Editing a minibinder against DNA polymerase III subunit psi

The starting design is a 63-residue minibinder modelled against the psi subunit of bacterial DNA polymerase III. Every structure and binding effect described here is computed, and none is measured.

Target: MKQSRNNYLEALGIPDFLYSKIYSDKETSTSSNIILVEFKSEISFCEPGECQDLLIKMLASIELNLGNVDLISIEKSMVDEFIKSNSSKVILVMDSSFGSNEPIYFSTHHPKDILKNSKLKRESWEVLKKIKQCLK

Starting design: SPEEALIALVLNYVKTNIRFNKTRLQMQAQGVSEELVERFSEHQREVLEAMERFIADFRAANQ

Predicted structure:
């Protein structure tokens, strides 16, 4: 059972030490109550860079840091099923064109767009304040 | 039903995707070399793309 699972992952090219990190049931970190979603593009907040730096500042404004949140980059076509599969976490979709459906999920601007137009910070702050209230 | 199966496949994909990102952040926080982080990111991309292709095939087969 574990042997056949490892062989599958090796066929996909995943080193054994990463397998234990990905599939371990032993969580030692604090559980996250919020998932930040971006749609896949060439610019990602999941990687170090200007977008992640701004994201860190935005999270700090509601007393969060990267250790308190989960980050995901997905194709837009999967977001509906993802939202339906969620039972307990706050979801924030960070894309300017994706509408909100509170309290099922929240939506605001992606950091890449806020970097281009700082007037969007105000709109994002209003959403972050609502999320802070939900997380209490 | 096919709808419930699709939701389960996406849930598994999302959990795996999130765990990849957490592991990458932890590797960086612990000072793992940029070379090894980049190799991890390459493997992450390969695995997630394979899962995405299967989900897309499943969706197309069960419209």
């Amino acid at each position: 059972m574990k042997q056949s699972r490892n062989n599958y992952l090796e066929a996909l090219g995943i080193p054994d030490f990463l397998y234990s990190k990905i599939y371990s049931d032993k969580e030692t970190s604090t559980s996250s109550n919020i998932i930040l979603v971006e749609f896949k593009s060439e610019i990602s907040f999941c990687e170090p860079g200007e977008c992640q730096d701004l994201l860190i500042k935005m999270l700090a404004s509601i007393e969060l840091n990267l250790g308190n949140v989960d980050l995901i980059s997905i194709e837009k076509s999967m977001v509906d099923e993802f939202i339906k599969s969620n039972s307990s976490k706050v979801i924030l979709v960070m894309d300017s064109s994706f509408g909100s459906n509170e309290p099922i999920y929240f939506s605001t601007h992606h950091p890449k767009d806020i970097l281009k137009n700082s007037k969007l910070k105000r709109e994002s702050w209003e959403v972050l304040k609502k999320i802070k209230q939900c997380l209490k | 039903s096919p709808e419930e199966a699709l939701i389960a496949l996406v849930l598994n994909y999302v959990k795996t995707n999130i765990r990849f990102n957490k592991t990458r952040l932890q590797m960086q926080a612990q000072g793992v070399s940029e070379e090894l982080v980049e190799r991890f990111s390459e493997h992450q991309r390969e695995v997630l793309e394979a899962m995405e292709r299967f989900i897309a095939d499943f969706r197309a087969a069960n419209q």

The binder's first helix makes most of the contacts. Its Leu6, Ile7, Val10, Leu11 and Tyr13 lie along a target helix bearing Met78, Glu81, Phe82, Lys84 and Ser85, while its Val14, Asn17, Ile18, Asn21 and Lys22 follow the target strand from Asp70 to Ser73. From the second helix, Glu52 and Arg59 form salt bridges with the target's Lys40 and Glu81. Each variant is compared with the incumbent, the best design up to that point.

What does Val10→Gly do in the binder's first helix? The edit is computed to be strongly unfavorable. Valine rests against the target's Glu81 and Phe82, whereas the glycine variant cannot be placed reliably on the target. Glycine removes that nonpolar surface and tends to loosen helices, and either effect could contribute.

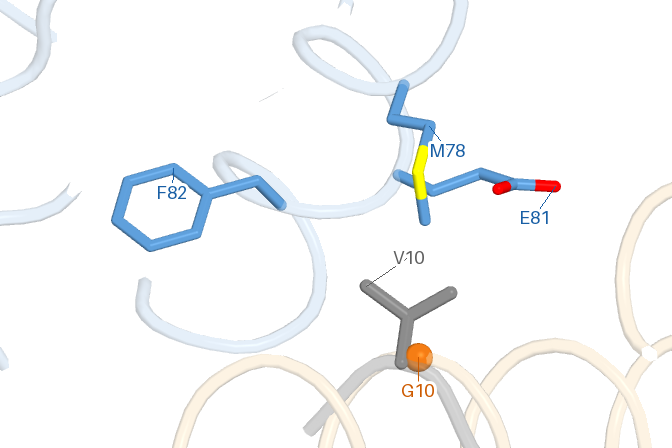
Val10→Gly near the target's Met78, Glu81 and Phe82, with the old side chain gray, the new one orange and target residues blue. Dashes in these pictures mark polar contacts in a single prediction; the text follows the consensus of the predictions, so the two can differ.

How does Tyr13→Ser fare, one turn along? It is computed to be unfavorable. The tyrosine lies against the target's Met78, which serine only grazes. The binder's Ile55 also leaves Met78 and its Ile18 leaves the target's Ile35, although Ile7 and Val10 gain contacts. A broad ring probably covers the methionine better than a small polar group can.

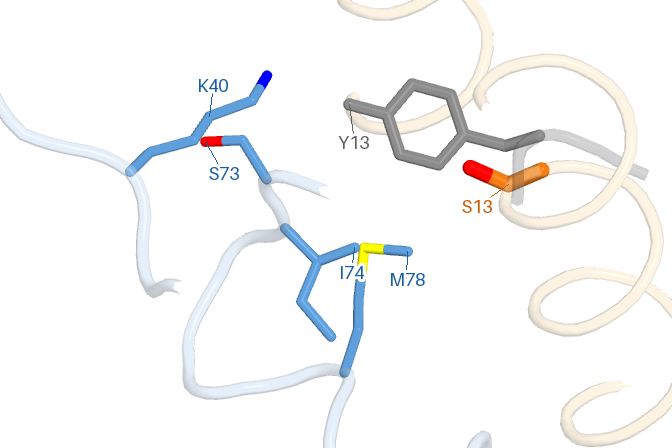
Tyr13→Ser with the target's Lys40, Ser73, Ile74 and Met78.

What comes of Asn17→Gln, midway along the helix? This edit is computed to be favorable, and the variant becomes the incumbent. Both amides touch the target's Ile72 and hydrogen-bond to its Ser73 backbone. Elsewhere, the binder's Tyr13 gains a hydrogen bond to the target's Lys40, Ile7 and Val10 gain contacts, and Ile18, Asn21 and Gln28 lose some. Glutamine's extra reach and greater liking for helices may let it make the same bond more comfortably.

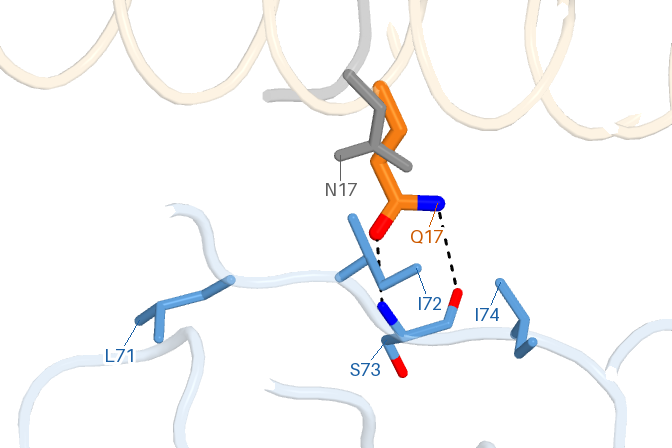
Asn17→Gln beside the target's Leu71, Ile72, Ser73 and Ile74.

And Phe40→Tyr, in the binder's second helix? The computed effect is neutral, so the incumbent stays. Phenylalanine meets the target's Ile14, in a loop, but tyrosine finds no lasting partner, and the binder's Tyr13 loses its hydrogen bond. Neither contact appears decisive here.

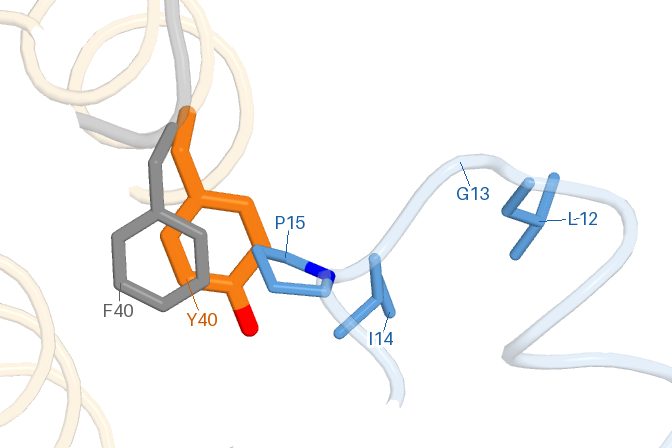
Phe40→Tyr near the target's Leu12, Gly13, Ile14 and Pro15.

What happens with His43→Tyr, on the same helix? This is computed to make little difference, and it is not kept. Histidine only brushes the target's Leu12, while the larger tyrosine settles against it. An added nonpolar contact does not always bring a predicted gain.

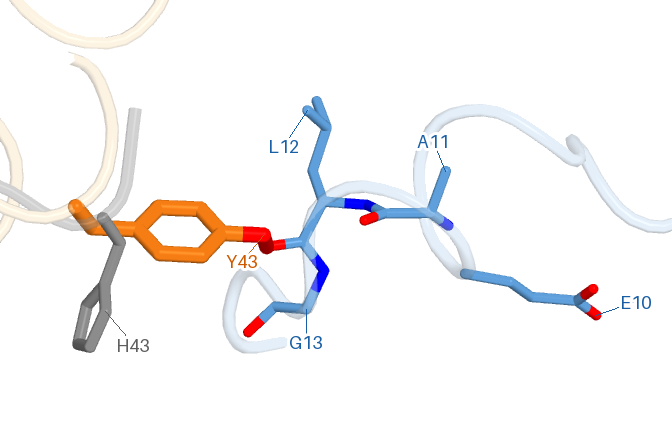
His43→Tyr with the target's Glu10, Ala11, Leu12 and Gly13.

How does the first helix take Thr23→Leu? The variant is computed to be level with the incumbent and is set aside. Threonine skims the target's Ile22, and leucine, though more hydrophobic, holds no consistent contact. The binder shifts, bringing its Ile55 back to the target's Met78 while its Tyr13 loses the hydrogen bond.

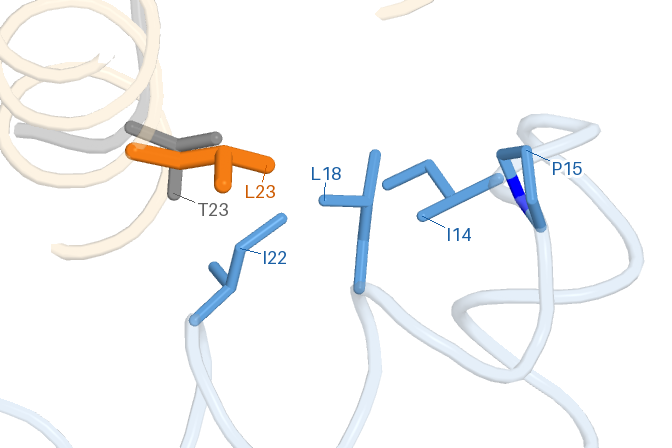
Thr23→Leu near the target's Ile14, Pro15, Leu18 and Ile22.

What about Leu11→Phe? Again the edit is computed to be neutral, leaving the incumbent in place. Either side chain leans on the target's Ser85, though with phenylalanine the binder moves and its Phe40 parts from the target's Ile14. A small polar serine probably offers a ring little extra to grip.

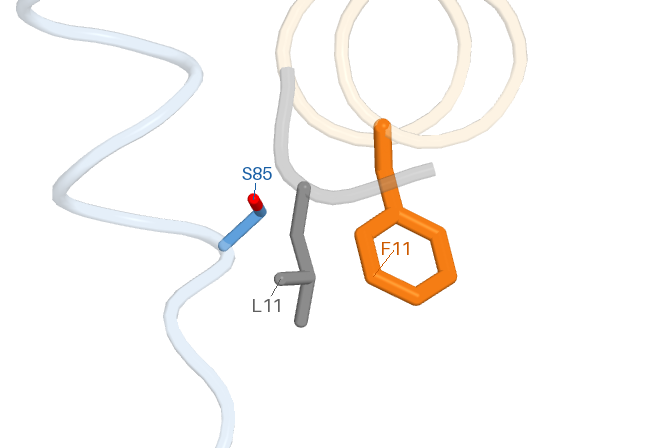
Leu11→Phe beside the target's Ser85.

Where does Val14→Ile leave the design? The edit is computed to be unfavorable. Isoleucine meets the target's Ile72 and Phe82 just as valine does, but the binder shifts. Its Leu25 reaches the target's Leu66, and its Tyr13 loses the hydrogen bond, a loss that neutral variants tolerate. The contacts give no clear explanation, though one extra carbon may crowd a snug site.

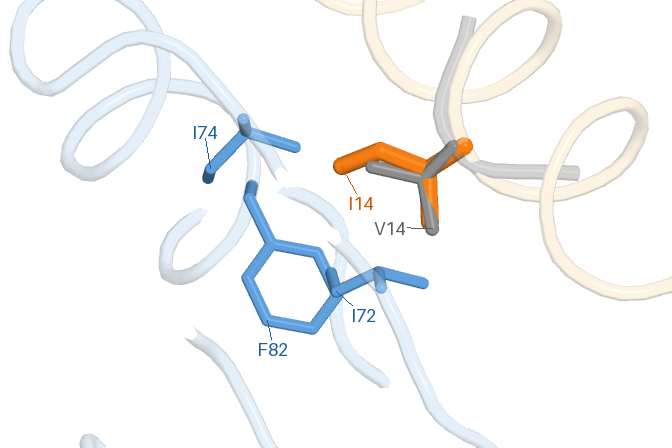
Val14→Ile among the target's Ile72, Ile74 and Phe82.

What follows from Ile18→Tyr, a turn further on? The computed result is strongly unfavorable. Isoleucine sits against the target's Asp70 and Ile72, and tyrosine retains only Asp70. The binder's Gln17 also comes off Ile72, its Asn21 loses a hydrogen bond to the target's Leu71 backbone, and its Lys22 loses the salt bridge to Asp70. The bulky ring seems to pry its neighbors from the strand.

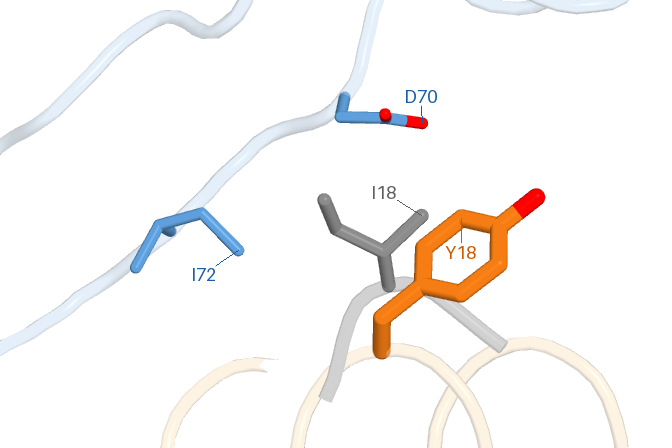
Ile18→Tyr with the target's Asp70 and Ile72.

What is the effect of Arg24→Trp, late in the first helix? It is computed to be heavily unfavorable. Arginine makes only glancing contact with the target's Cys46, yet with tryptophan no dependable bound arrangement emerges. So faint a contact does not explain the result. A large rigid ring may fit poorly beside this acidic loop where a flexible, positive side chain is at ease.

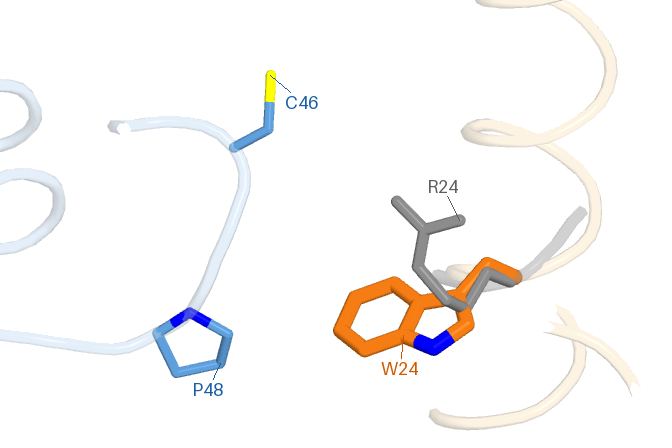
Arg24→Trp, laid onto the incumbent's pose, near the target's Cys46 and Pro48.

How does Val10→Lys compare? This edit is computed to be strongly unfavorable. In the incumbent, valine touches the target's Met78, Glu81 and Phe82, but lysine keeps only Met78 and forms no salt bridge with Glu81. The binder shifts, and its Leu6 and Ile7 lose contacts on that target helix while Phe20, Asn21 and Arg24 gain some elsewhere. Taken with glycine, this suggests that the site needs a compact nonpolar side chain.

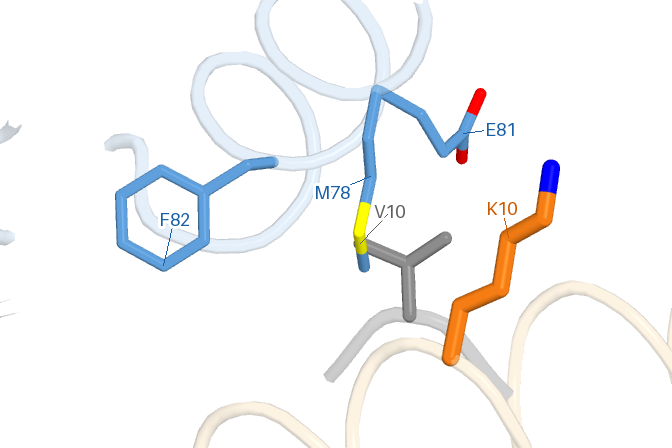
Val10→Lys with the target's Met78, Glu81 and Phe82.

What does Ile18→Asn bring? It is computed to be roughly neutral and is not carried forward. Like tyrosine, asparagine keeps the target's Asp70 and gives up Ile72. This time the neighboring contacts survive a shift in pose, and the binder's Lys22 adds a hydrogen bond to the target's Val69 backbone. Size therefore seems to matter more than hydrophobicity at this position.

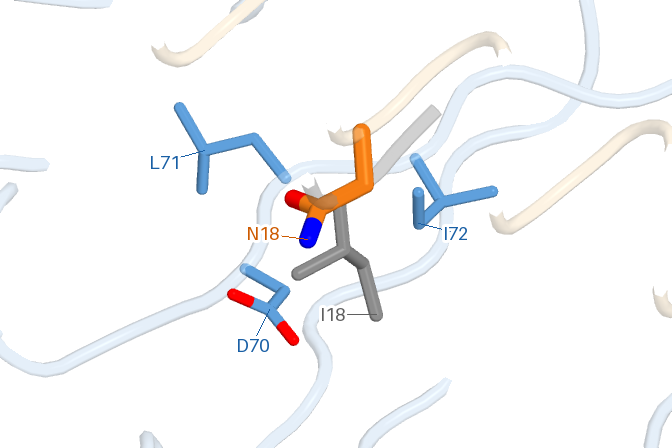
Ile18→Asn beside the target's Asp70, Leu71 and Ile72.

And what of Gln26→Glu? The computed outcome is essentially unchanged, so glutamine stays. Neither residue keeps a regular contact with the target in this comparison. The added negative charge finds no partner, despite target lysines nearby.

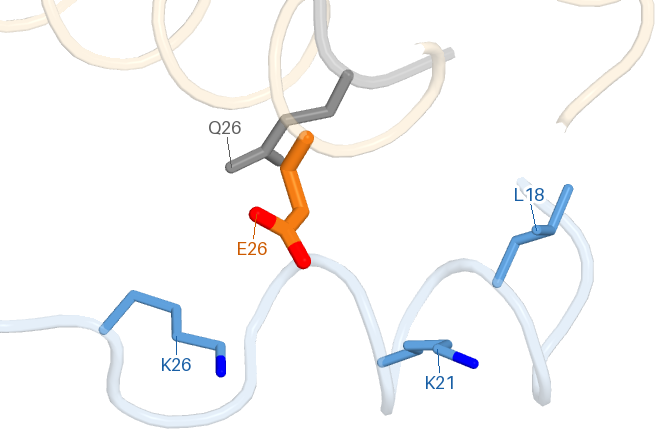
Gln26→Glu near the target's Leu18, Lys21 and Lys26.

What results from Ile7→Ala, early in the first helix? The variant is computed to be on a par with the incumbent, which stands. Isoleucine lies across the target's Glu81, Lys84 and Ser85, while alanine just skims Glu81 and Ser85. The binder's Val10 and Tyr13 each lose a contact as its Arg24 and Leu25 gain one. A large hydrophobic group seems dispensable against these polar residues.

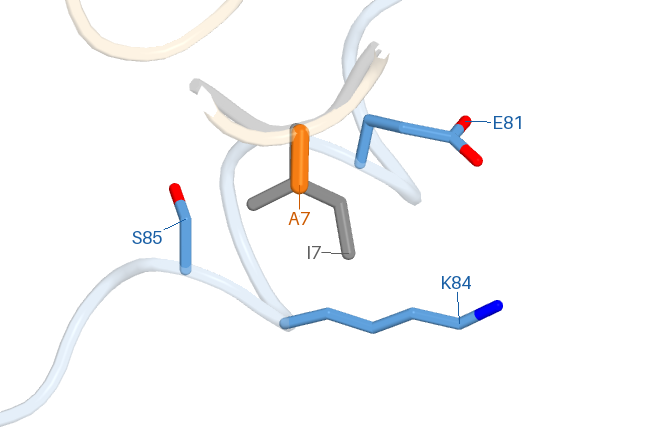
Ile7→Ala with the target's Glu81, Lys84 and Ser85.

How does Arg19→Gln turn out? It is computed to have no appreciable effect, and arginine remains. In the incumbent, arginine is only just in touch with the target's Ile22, and glutamine has no persistent contact. There appears to be little to lose here.

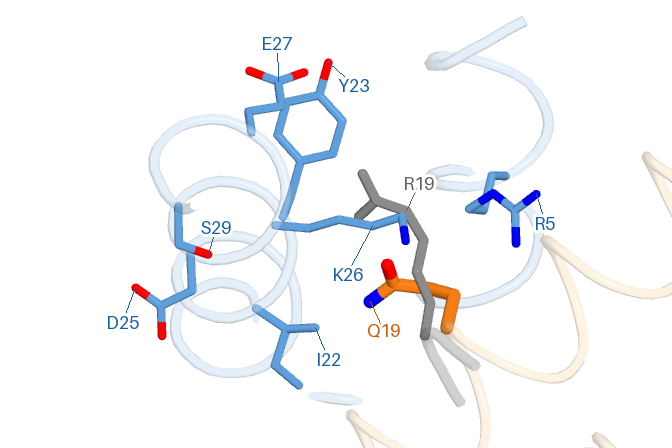
Arg19→Gln near the target's Ile22, Tyr23, Asp25 and Glu27.

What does Gln28→Tyr do, toward the end of the first helix? The edit is computed to be favorable and joins Gln17 in a new incumbent. Glutamine has no stable contact, whereas tyrosine rests on the target's Pro48. As the binder shifts, its Arg24 forms a salt bridge with the target's Glu47 and its Leu25 meets Leu66. Aromatic rings pair well with proline, which may help anchor this end of the helix.

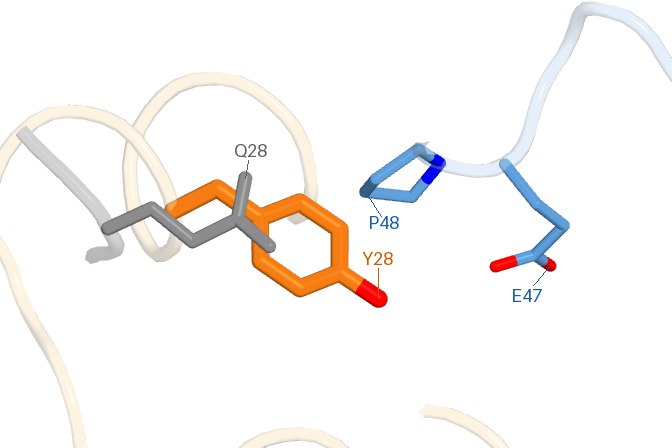
Gln28→Tyr beside the target's Glu47 and Pro48.

What happens with Ile7→Gln? It is computed to be favorable, and this variant takes over as the incumbent. Of isoleucine's partners on the target, Glu81, Lys84 and Ser85, glutamine keeps only Lys84. Further along, the binder's Arg19 and Phe20 meet the target's Ile22 and its Thr23 meets Leu18, while its Glu52 no longer sits close to the like-charged Glu75. Since alanine was neutral in an earlier incumbent, the gain may come from a polar side chain suiting this polar patch, or from those distant adjustments.

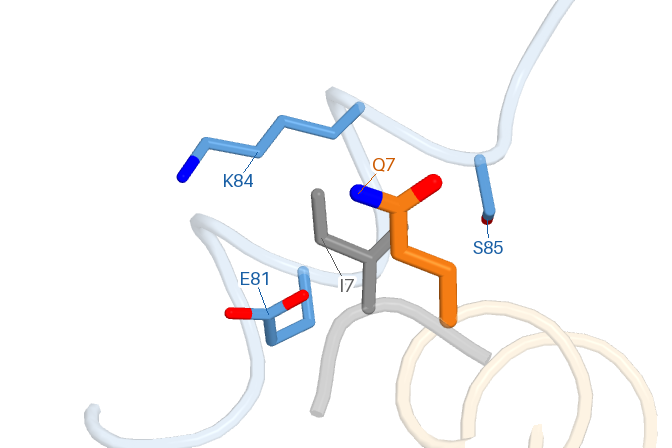
Ile7→Gln with the target's Glu81, Lys84 and Ser85.

The best design overall carries Asn17→Gln, Gln28→Tyr and Ile7→Gln. Together they are computed to be strongly favorable relative to the start, and the interface is predicted with confidence.

Final design: SPEEALQALVLNYVKTQIRFNKTRLQMYAQGVSEELVERFSEHQREVLEAMERFIADFRAANQ

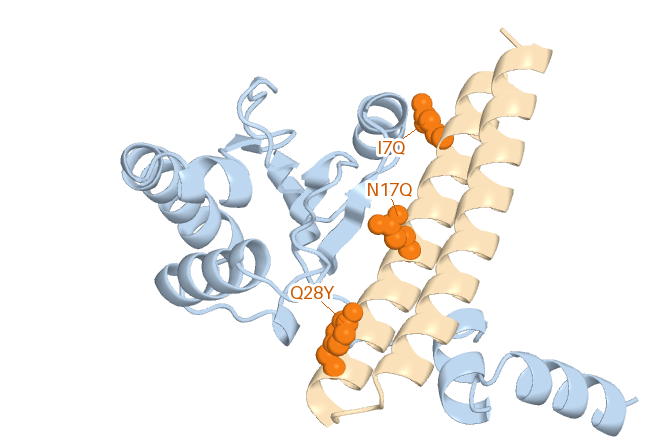
The whole final complex, with the target pale blue, the binder pale orange and the side chains that differ from the start as orange spheres.

So what does this target want from a binder? The predictions favor compact nonpolar side chains at binder positions 10 and 14, where valines meet the target's Phe82 and its neighbors, and a broad ring at 13 over Met78. Along the target strand they favor glutamine at 17 bonding to the Ser73 backbone, with a modestly sized residue at 18 that leaves the binder's Asn21 and Lys22 free to reach Leu71 and Asp70. Toward the ends of the helix, they favor glutamine at 7 by the target's Lys84, arginine at 24 by Glu47, and tyrosine at 28, which in the final model lies on Pro48 and hydrogen-bonds to Glu47.

The edits tried at binder positions 11, 19, 23, 26, 40 and 43 make little computed difference. The predictions argue against glycine or lysine at 10, serine at 13, even a slightly larger side chain at 14, and bulky rings at 18 or 24.